A lysine stood at one end of this binding site, offering a charged tip for salt bridges and a long carbon stem for packing. It belonged to our target, the symmetrical bis(5'-nucleosyl)-tetraphosphatase from Eubacteriales. Every structure and every effect on binding here came from computation, not from experiment.

The target had this sequence: MNVAEACYDLAERFDADKKRCYLAGLLHDIMKEDLPESQRQMTIDSGMAPDPAEIDTPALWHAVAGAAFVRDKLGITDEEILAGIRFHTIGCAKMTKLEKIVYLGDMISAERSYKDVDKFRKICRDDLDKAMSVALIYNIGDVCKKCGYLPRYTFEAYNYYLKYNKNKESL

The 74-residue minibinder started as: MRSFRRWFRRRSRRHDRRGDKKDRKTLVRLFKQFERAIERMERRFGDDDEVEKIIEKLDDIPEEIEEEIEELER

Computed backbone of the complex, before any changes:
């Protein structure tokens, strides 16, 4: 709910397209409440190169299904908005500013209350690329602690963004 | 052709009554999600031509979801 507002605020902060960032943030979880079987099938049929880890991880299906819905049902052809939704859970290397804003906006929206979220909000407002590295360290750590599958896109993103985190900061 | 109904009508072919109960709860949550998205777009960007076109494509979806909920509740 508040993710769209977080994306708008980050877009304003970084001189990005506020409308496009707001729309991407608002639509990022549009299919989250759809039936799991439907989400899985939409993921498989998406044409968006889902990783085997994604196909086997129910919590990741809504991102791919949501992007497919926005593309196919809403007719939105904006590749950045589609990629922002598609990768908002797992990240990828070389994300655009909008794509990073959606990923980070989902983690810092006003209702989030995990430990150190305010510290992370400050990092996000300062440097999107460093924030991506900090976010990926946190999310990969969580995946590993839960014995989950780690998508190829996610570890490629981690390796790509680490160079923007010279002090090796983590939450 | 690209009716949102295709995504929900397939579940009505289940023969499991527990599946129907889960489907209804899922549809109610999905209804609320679409209505909220439409409301926020209207509030924030109601005058924007591009956003209005997106809203028009979404407008029938909550109604379609309500019809599916009613079908399950009869």
């Amino acid at each position: 709910m508040n993710v769209a507002e977080a994306c708008y605020d980050l877009a304003e902060r970084f001189d990005a397209d506020k409308k496009r960032c707001y729309l991407a943030g608002l639509l990022h979880d549009i299919m989250k409440e759809d039936l799991p079987e439907s989400q899985r099938q939409m993921t498989i049929d998406s044409g968006m190169a889902p990783d085997p880890a994604e196909i086997d991880t129910p919590a990741l299906w809504h991102a791919v299904a949501g992007a497919a819905f926005v593309r196919d049902k809403l007719g939105i052809t904006d590749e950045e908005i589609l990629a922002g939704i598609r990768f908002h859970t797992i990240g990828c290397a070389k994300m655009t500013k909008l794509e990073k804003i959606v990923y980070l906006g989902d983690m810092i929206s006003a209702e989030r209350s995990y430990k150190d979220v305010d510290k992370f909000r400050k990092i996000c407002r300062d440097d999107l690329d460093k924030a991506m590295s900090v976010a990926l360290i946190y999310n990969i750590g969580d995946v590993c602690k839960k014995c989950g599958y780690l998508p190829r896109y996610t570890f490629e993103a981690y390796n790509y963004y680490l160079k923007y985190n010279k002090n090796k900061e983590s939450l | 052709m690209r009716s949102f109904r295709r995504w929900f009508r397939r579940r009505s072919r289940r023969h499991d009554r527990r599946g129907d109960k889960k489907d209804r709860k899922t549809l109610v949550r999905l209804f609320k999600q679409f209505e909220r998205a439409i409301e926020r777009m209207e509030r924030r960007f109601g005058d924007d031509d591009e956003v209005e076109k997106i809203i028009e494509k979404l407008d029938d979806i909550p109604e379609e979801i309500e019809e599916e909920i009613e079908e399950l509740e009869r």

That lysine, Lys19, paired with the binder's Asp48 and Glu50. Beside it ran a hydrophobic stretch of the target, made of Tyr22, Leu23, Leu26 and Ile30, leading toward an acidic loop at Glu33 and Asp34. The binder's first helix lay along this stretch, while its second covered the target's Leu74 and Ile76. Each trial was built on the best design so far, the current lead.

The first trial was R14Q+R29F+L30I+L58I. In the binder, Arg14 had no steady partner, Arg29 formed a salt bridge with target Glu33, Leu30 lay against target Glu33 and Asp34, and Leu58 met target Leu74. Judged against the current lead, the variant's predicted hold was looser. Phe29 still touched Glu33 but could not pair with its charge, the new isoleucine at 30 kept only Asp34, and Ile58 lost contact. Any of these losses could have mattered, and the pose also shifted.

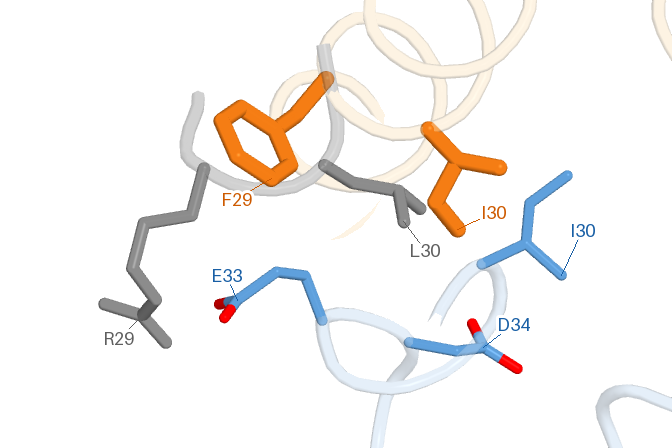
L30I and R29F are shown near target Ile30, Glu33 and Asp34, with old side chains gray, new ones orange and target residues blue. Each close-up shows one of several predicted models, with close polar atoms joined by dashes; the text follows the consensus of the predictions, so the two can differ.

Next, E50P replaced the second-helix glutamate that paired with target Lys19. It was expected to leave the binder far less able to bind. No reliable pose emerged. Proline removed the charge and also restricts the backbone, so it may have disturbed the helix as well as the salt bridge.

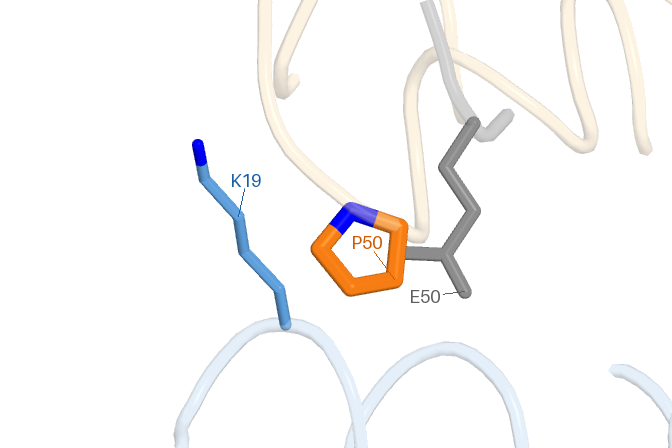
E50P is shown beside target Lys19.

In F4A+R14I+F45M+E50Y, the binder's Phe4 and Arg14 had no lasting contacts, Phe45 rested on target Lys19 and Tyr22, and Glu50 paired with that lysine. The combination weakened predicted binding. In a shifted pose, Met45 kept the old partners and added target Tyr8, while Tyr50 lay against target Lys19, Arg20 and Leu23. The extra packing perhaps failed to repay the lost salt bridge, though no change was isolated.

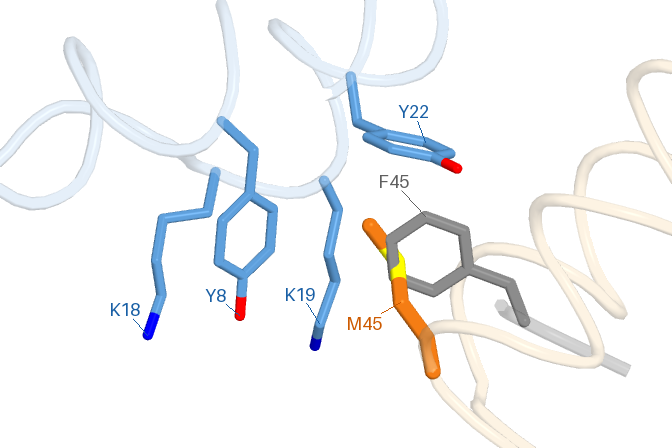
F45M is shown among target Tyr8, Lys18, Lys19 and Tyr22.

R29K+F45V altered two first-helix residues, the arginine paired with target Glu33 and the ring on target Lys19 and Tyr22. The modelled grip was far looser than the current lead's, and the binder could not be placed with confidence. Lysine preserved the charge, so my suspicion fell on valine, which is short and poorly suited to helices, but either change could have contributed.

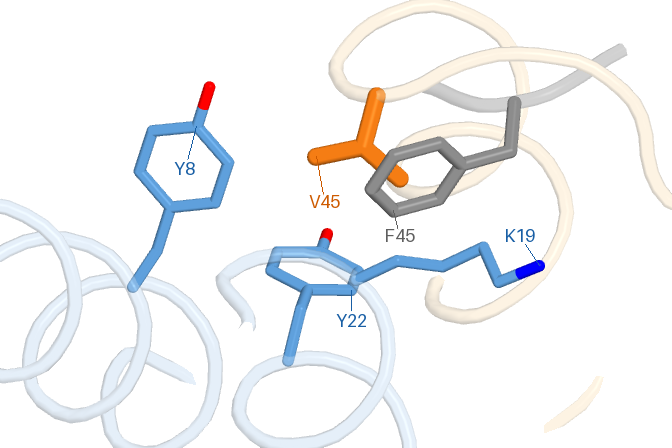
F45V is shown near target Tyr8, Lys19 and Tyr22, with the variant laid onto the earlier pose.

Then came T26H+Q33Y+F34Y+D48Q. The binder's Thr26 touched target Asp34 and Leu35, Gln33 hydrogen-bonded to target Asp29, Phe34 sat on target Ile30 and Phe69, and Asp48 paired with target Lys19. The variant was predicted to be less able to bind. As the pose moved, His26 hydrogen-bonded to Asp34 and Tyr33 to the backbone of target Leu26. However, Tyr34 switched to target Leu74 and Gln48 found no steady partner. The lost packing and charge pairing plausibly outweighed the new bonds.

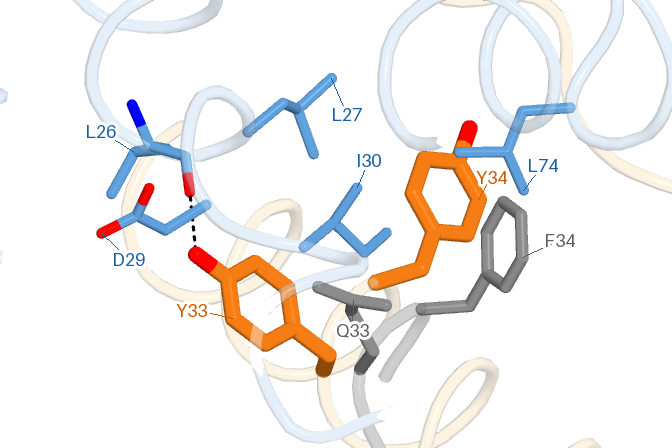
Q33Y and F34Y are shown with target Leu26, Leu27, Asp29, Ile30 and Leu74, with the old binder laid onto the new pose.

F8S replaced a binder loop residue that only grazed target Asp34. It strengthened computed binding, and this variant became the current lead. Ser8 made no steady contact, but the binder's Asp23 and Leu27 now reached target Leu35, while some other contacts lapsed. Removing a bulky ring beside an acidic loop may have let the binder settle differently.

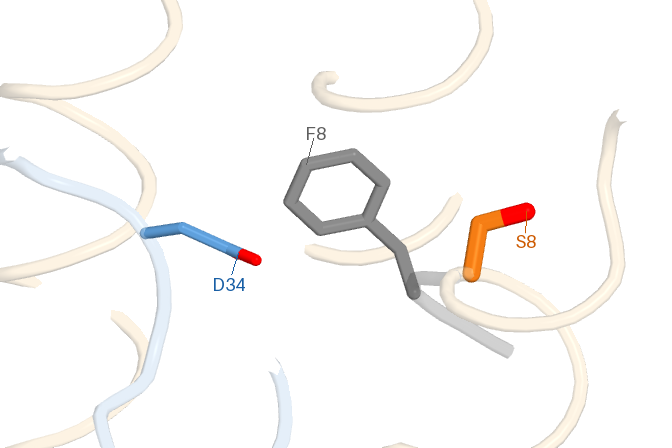
F8S is shown beside target Asp34.

On that background, W7F+Q33T changed a loop tryptophan lying on target Met31 and a glutamine hydrogen-bonded to target Asp29 and the Glu33 backbone. Against the current lead, the predicted hold was firmer, and both changes were carried forward. Phe7 had no steady partner and Thr33 kept only the packing on target Ile30, while binder Lys22 gained a salt bridge to target Asp34. Smaller side chains may have eased the fit, but the contacts did not clearly explain the gain.

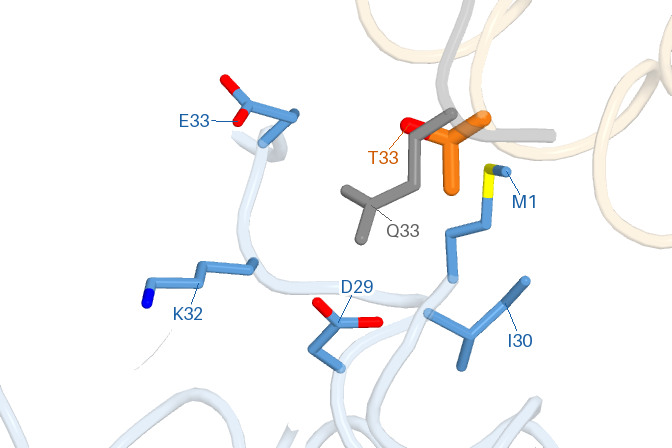
Q33T is shown with target Met1, Asp29, Ile30, Lys32 and Glu33.

L30Q+F45Y involved the binder leucine against target Glu33 and Asp34, and the ring on target Lys19 and Tyr22. The pair was expected to leave the binder much less able to bind. Gln30 hydrogen-bonded to the backbone of target Ile30 but lost Asp34, and Tyr45 traded Tyr22 for target Tyr8. The pose shifted, and binder Lys22 lost its salt bridge. Giving up leucine's nonpolar packing was one possible cause, although the changes were not separated.

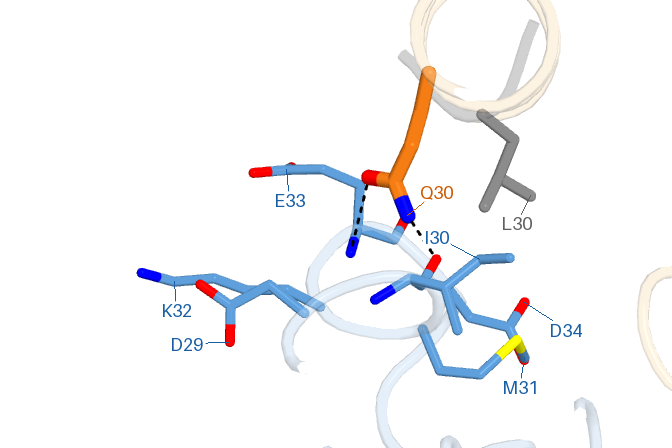
L30Q is shown against target Asp29, Ile30, Met31, Lys32, Glu33 and Asp34.

F34M+A37L+M41K+I54V fell on the binder's hydrophobic face. Phe34 met target Ile30 and Phe69, Ala37 brushed target Leu26 and Ile30, Met41 covered target Leu23 and Leu26, and Ile54 touched target Ile76. Together the changes greatly weakened predicted binding, leaving no trustworthy pose. Burying lysine's charge against leucines seemed the likeliest problem, though crowding by Leu37 was also possible.

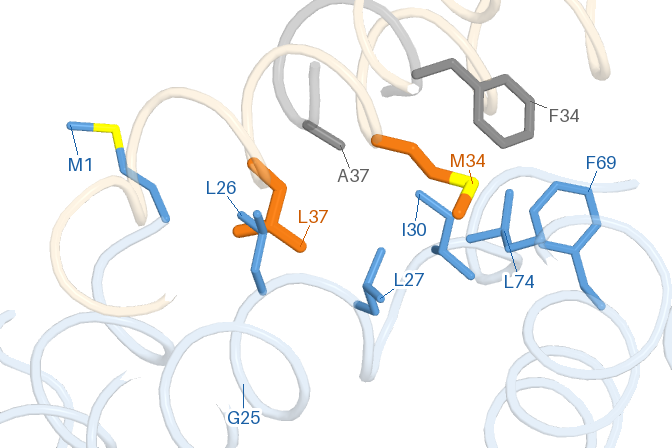
F34M and A37L are laid onto the earlier pose, near target Met1, Gly25, Leu26, Leu27, Ile30, Phe69 and Leu74.

E50A returned to the binder glutamate paired with target Lys19. The computed hold was looser than the current lead's. Ala50 made no steady contact, and the distant binder Lys22 also let go of the target. Because alanine suits helices, this pointed to the charge itself, consistent with the proline and tyrosine variants.

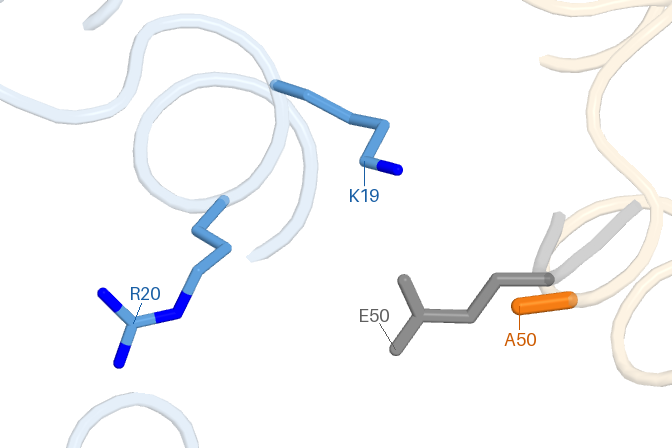
E50A is shown near target Lys19 and Arg20.

In M1L+R29Q+A37E+K57Y, the binder's Met1 had no regular partner, Arg29 paired with target Glu33, Ala37 skimmed target Leu26 and Ile30, and Lys57 leaned on target Leu74. The variant was predicted to be far less able to bind. In an altered pose, Tyr57 spread over target Phe69, Lys73 and Leu74, and Glu37 hydrogen-bonded to target Tyr22, but Gln29 scarcely reached Glu33. Losing that salt bridge and pressing a carboxylate against Leu26 may both have been costly.

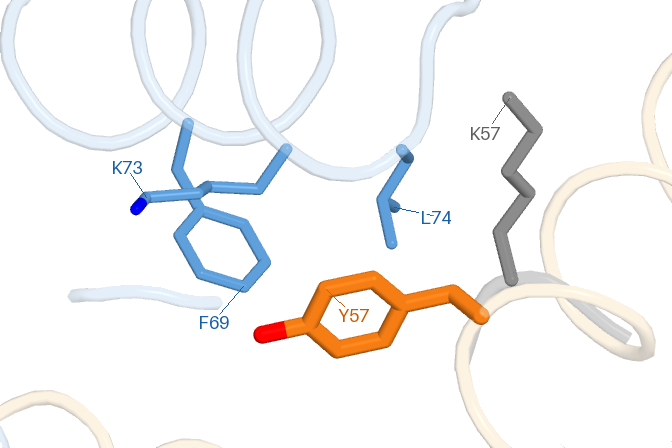
K57Y is shown with target Phe69, Lys73 and Leu74.

R44V replaced a first-helix arginine that paired with target Glu5 and lay across target Tyr8 and Tyr22. It left predicted binding about unchanged, so the current lead stayed. Val44 kept only Tyr22. The lost salt bridge apparently added little, perhaps because binder Arg40 also paired with Glu5.

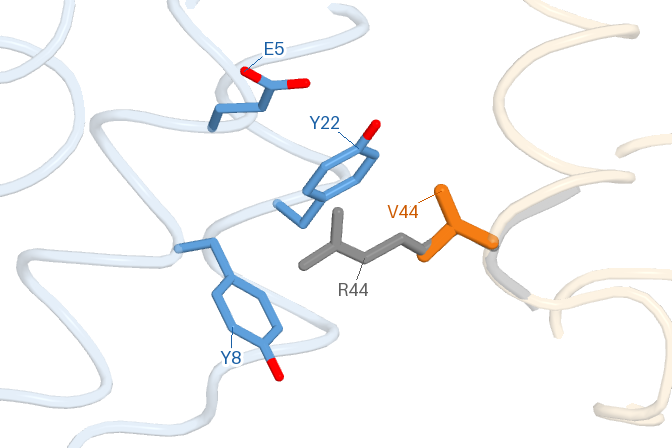
R44V is shown beside target Glu5, Tyr8 and Tyr22.

R40F+M41F changed that neighbouring arginine, which also touched target Met1 and Leu26 and hydrogen-bonded to target Tyr22, along with the methionine on target Leu23 and Leu26. Compared with the current lead, the modelled hold was far looser. No dependable pose was found. Phenylalanine could not replace arginine's polar bonds, and rigid rings may have fitted badly where flexible chains had lain.

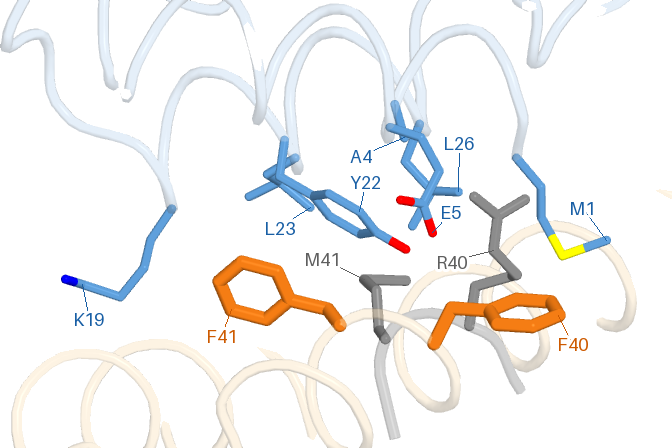
R40F and M41F are shown with target Met1, Ala4, Glu5, Lys19, Tyr22, Leu23 and Leu26.

In F4Y+A37V+F45Y+K57R, the binder's Phe4 lacked a steady contact, Ala37 barely reached target Leu26 and Ile30, Phe45 rested on target Lys19 and Tyr22, and Lys57 met target Leu74. The variant was expected to be better able to bind, and became the current lead. With the pose shifted, Tyr4 settled on target Phe69 and Lys73, its backbone hydrogen-bonding to the latter, and Val37 sat against Leu26. Tyr45 and Arg57 kept their predecessors' partners. The added packing probably helped, and F45Y, earlier part of a large predicted loss, appeared tolerable in this company.

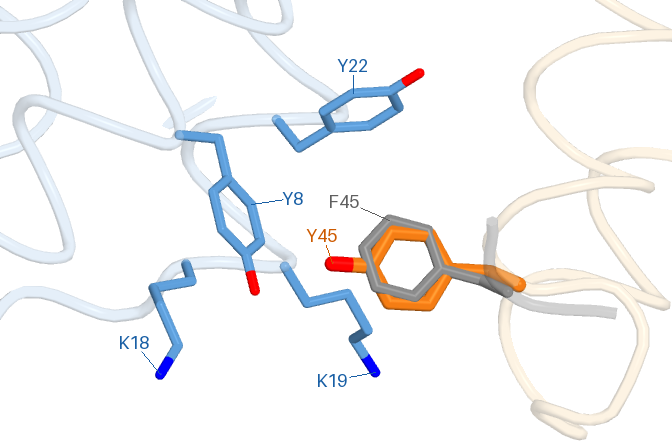
F45Y is shown among target Tyr8, Lys18, Lys19 and Tyr22.

V37A then reversed one of those changes, shortening the binder valine on target Leu26. It weakened computed binding. Alanine again only brushed the target, binder Met41 lost target Leu27, and Tyr4 lost its packing. This isolated a contribution from valine, which likely filled a small gap and steadied the surrounding contacts.

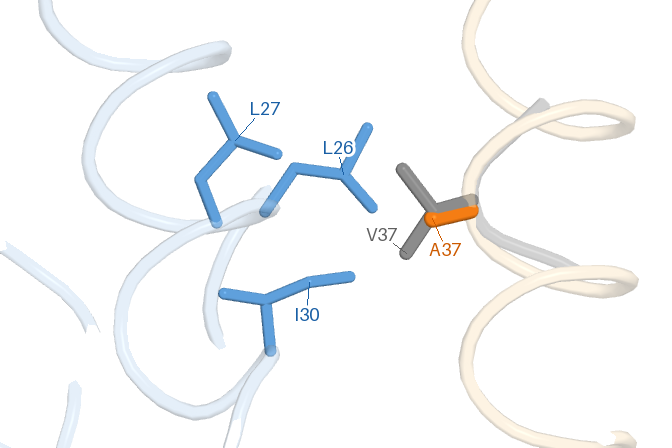
V37A is shown near target Leu26, Leu27 and Ile30.

The best design overall therefore carried F4Y+W7F+F8S+Q33T+A37V+F45Y+K57R. Its interface was confidently modelled, and its predicted binding was far better than at the start.

Its sequence was: MRSYRRFSRRRSRRHDRRGDKKDRKTLVRLFKTFERVIERMERRYGDDDEVEKIIERLDDIPEEIEEEIEELER

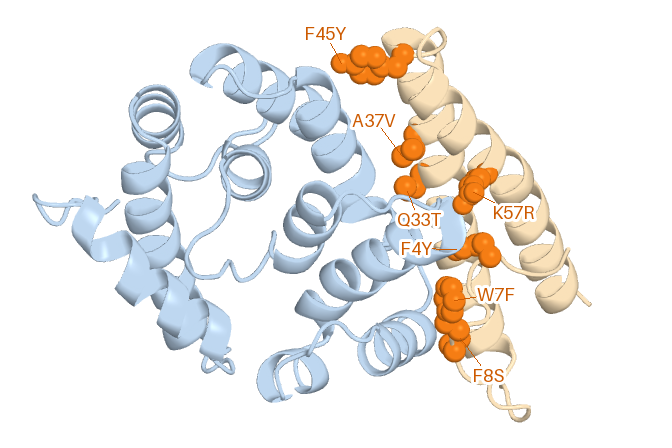
The final complex is shown with the target pale blue, the binder pale orange and side chains that differ from the start as orange spheres.

So what did this target want from a binder? In the centre, the predictions favored nonpolar side chains, with the binder's Phe34, Val37 and Met41 covering target Leu23, Leu26, Leu27 and Ile30. Only valine's advantage over alanine was tested alone. Around them, the favored design kept Leu30 against the target's acidic loop, an aromatic ring at 45 over target Lys19 and Tyr22, and Tyr4 and the second helix over target Phe69 and Leu74.

At the edges, the predictions favored complementary charges, most clearly binder Glu50 against target Lys19 and, less certainly, Arg29 against target Glu33 and Arg40 against target Glu5. The binder's Arg44 was replaceable, and serine did better than phenylalanine at position 8. The predictions argued against removing the acid at 50, above all for proline. From combined changes only, they also cautioned against charges at 37 or 41, glutamine at 30, valine at 45 and paired rings at 40 and 41.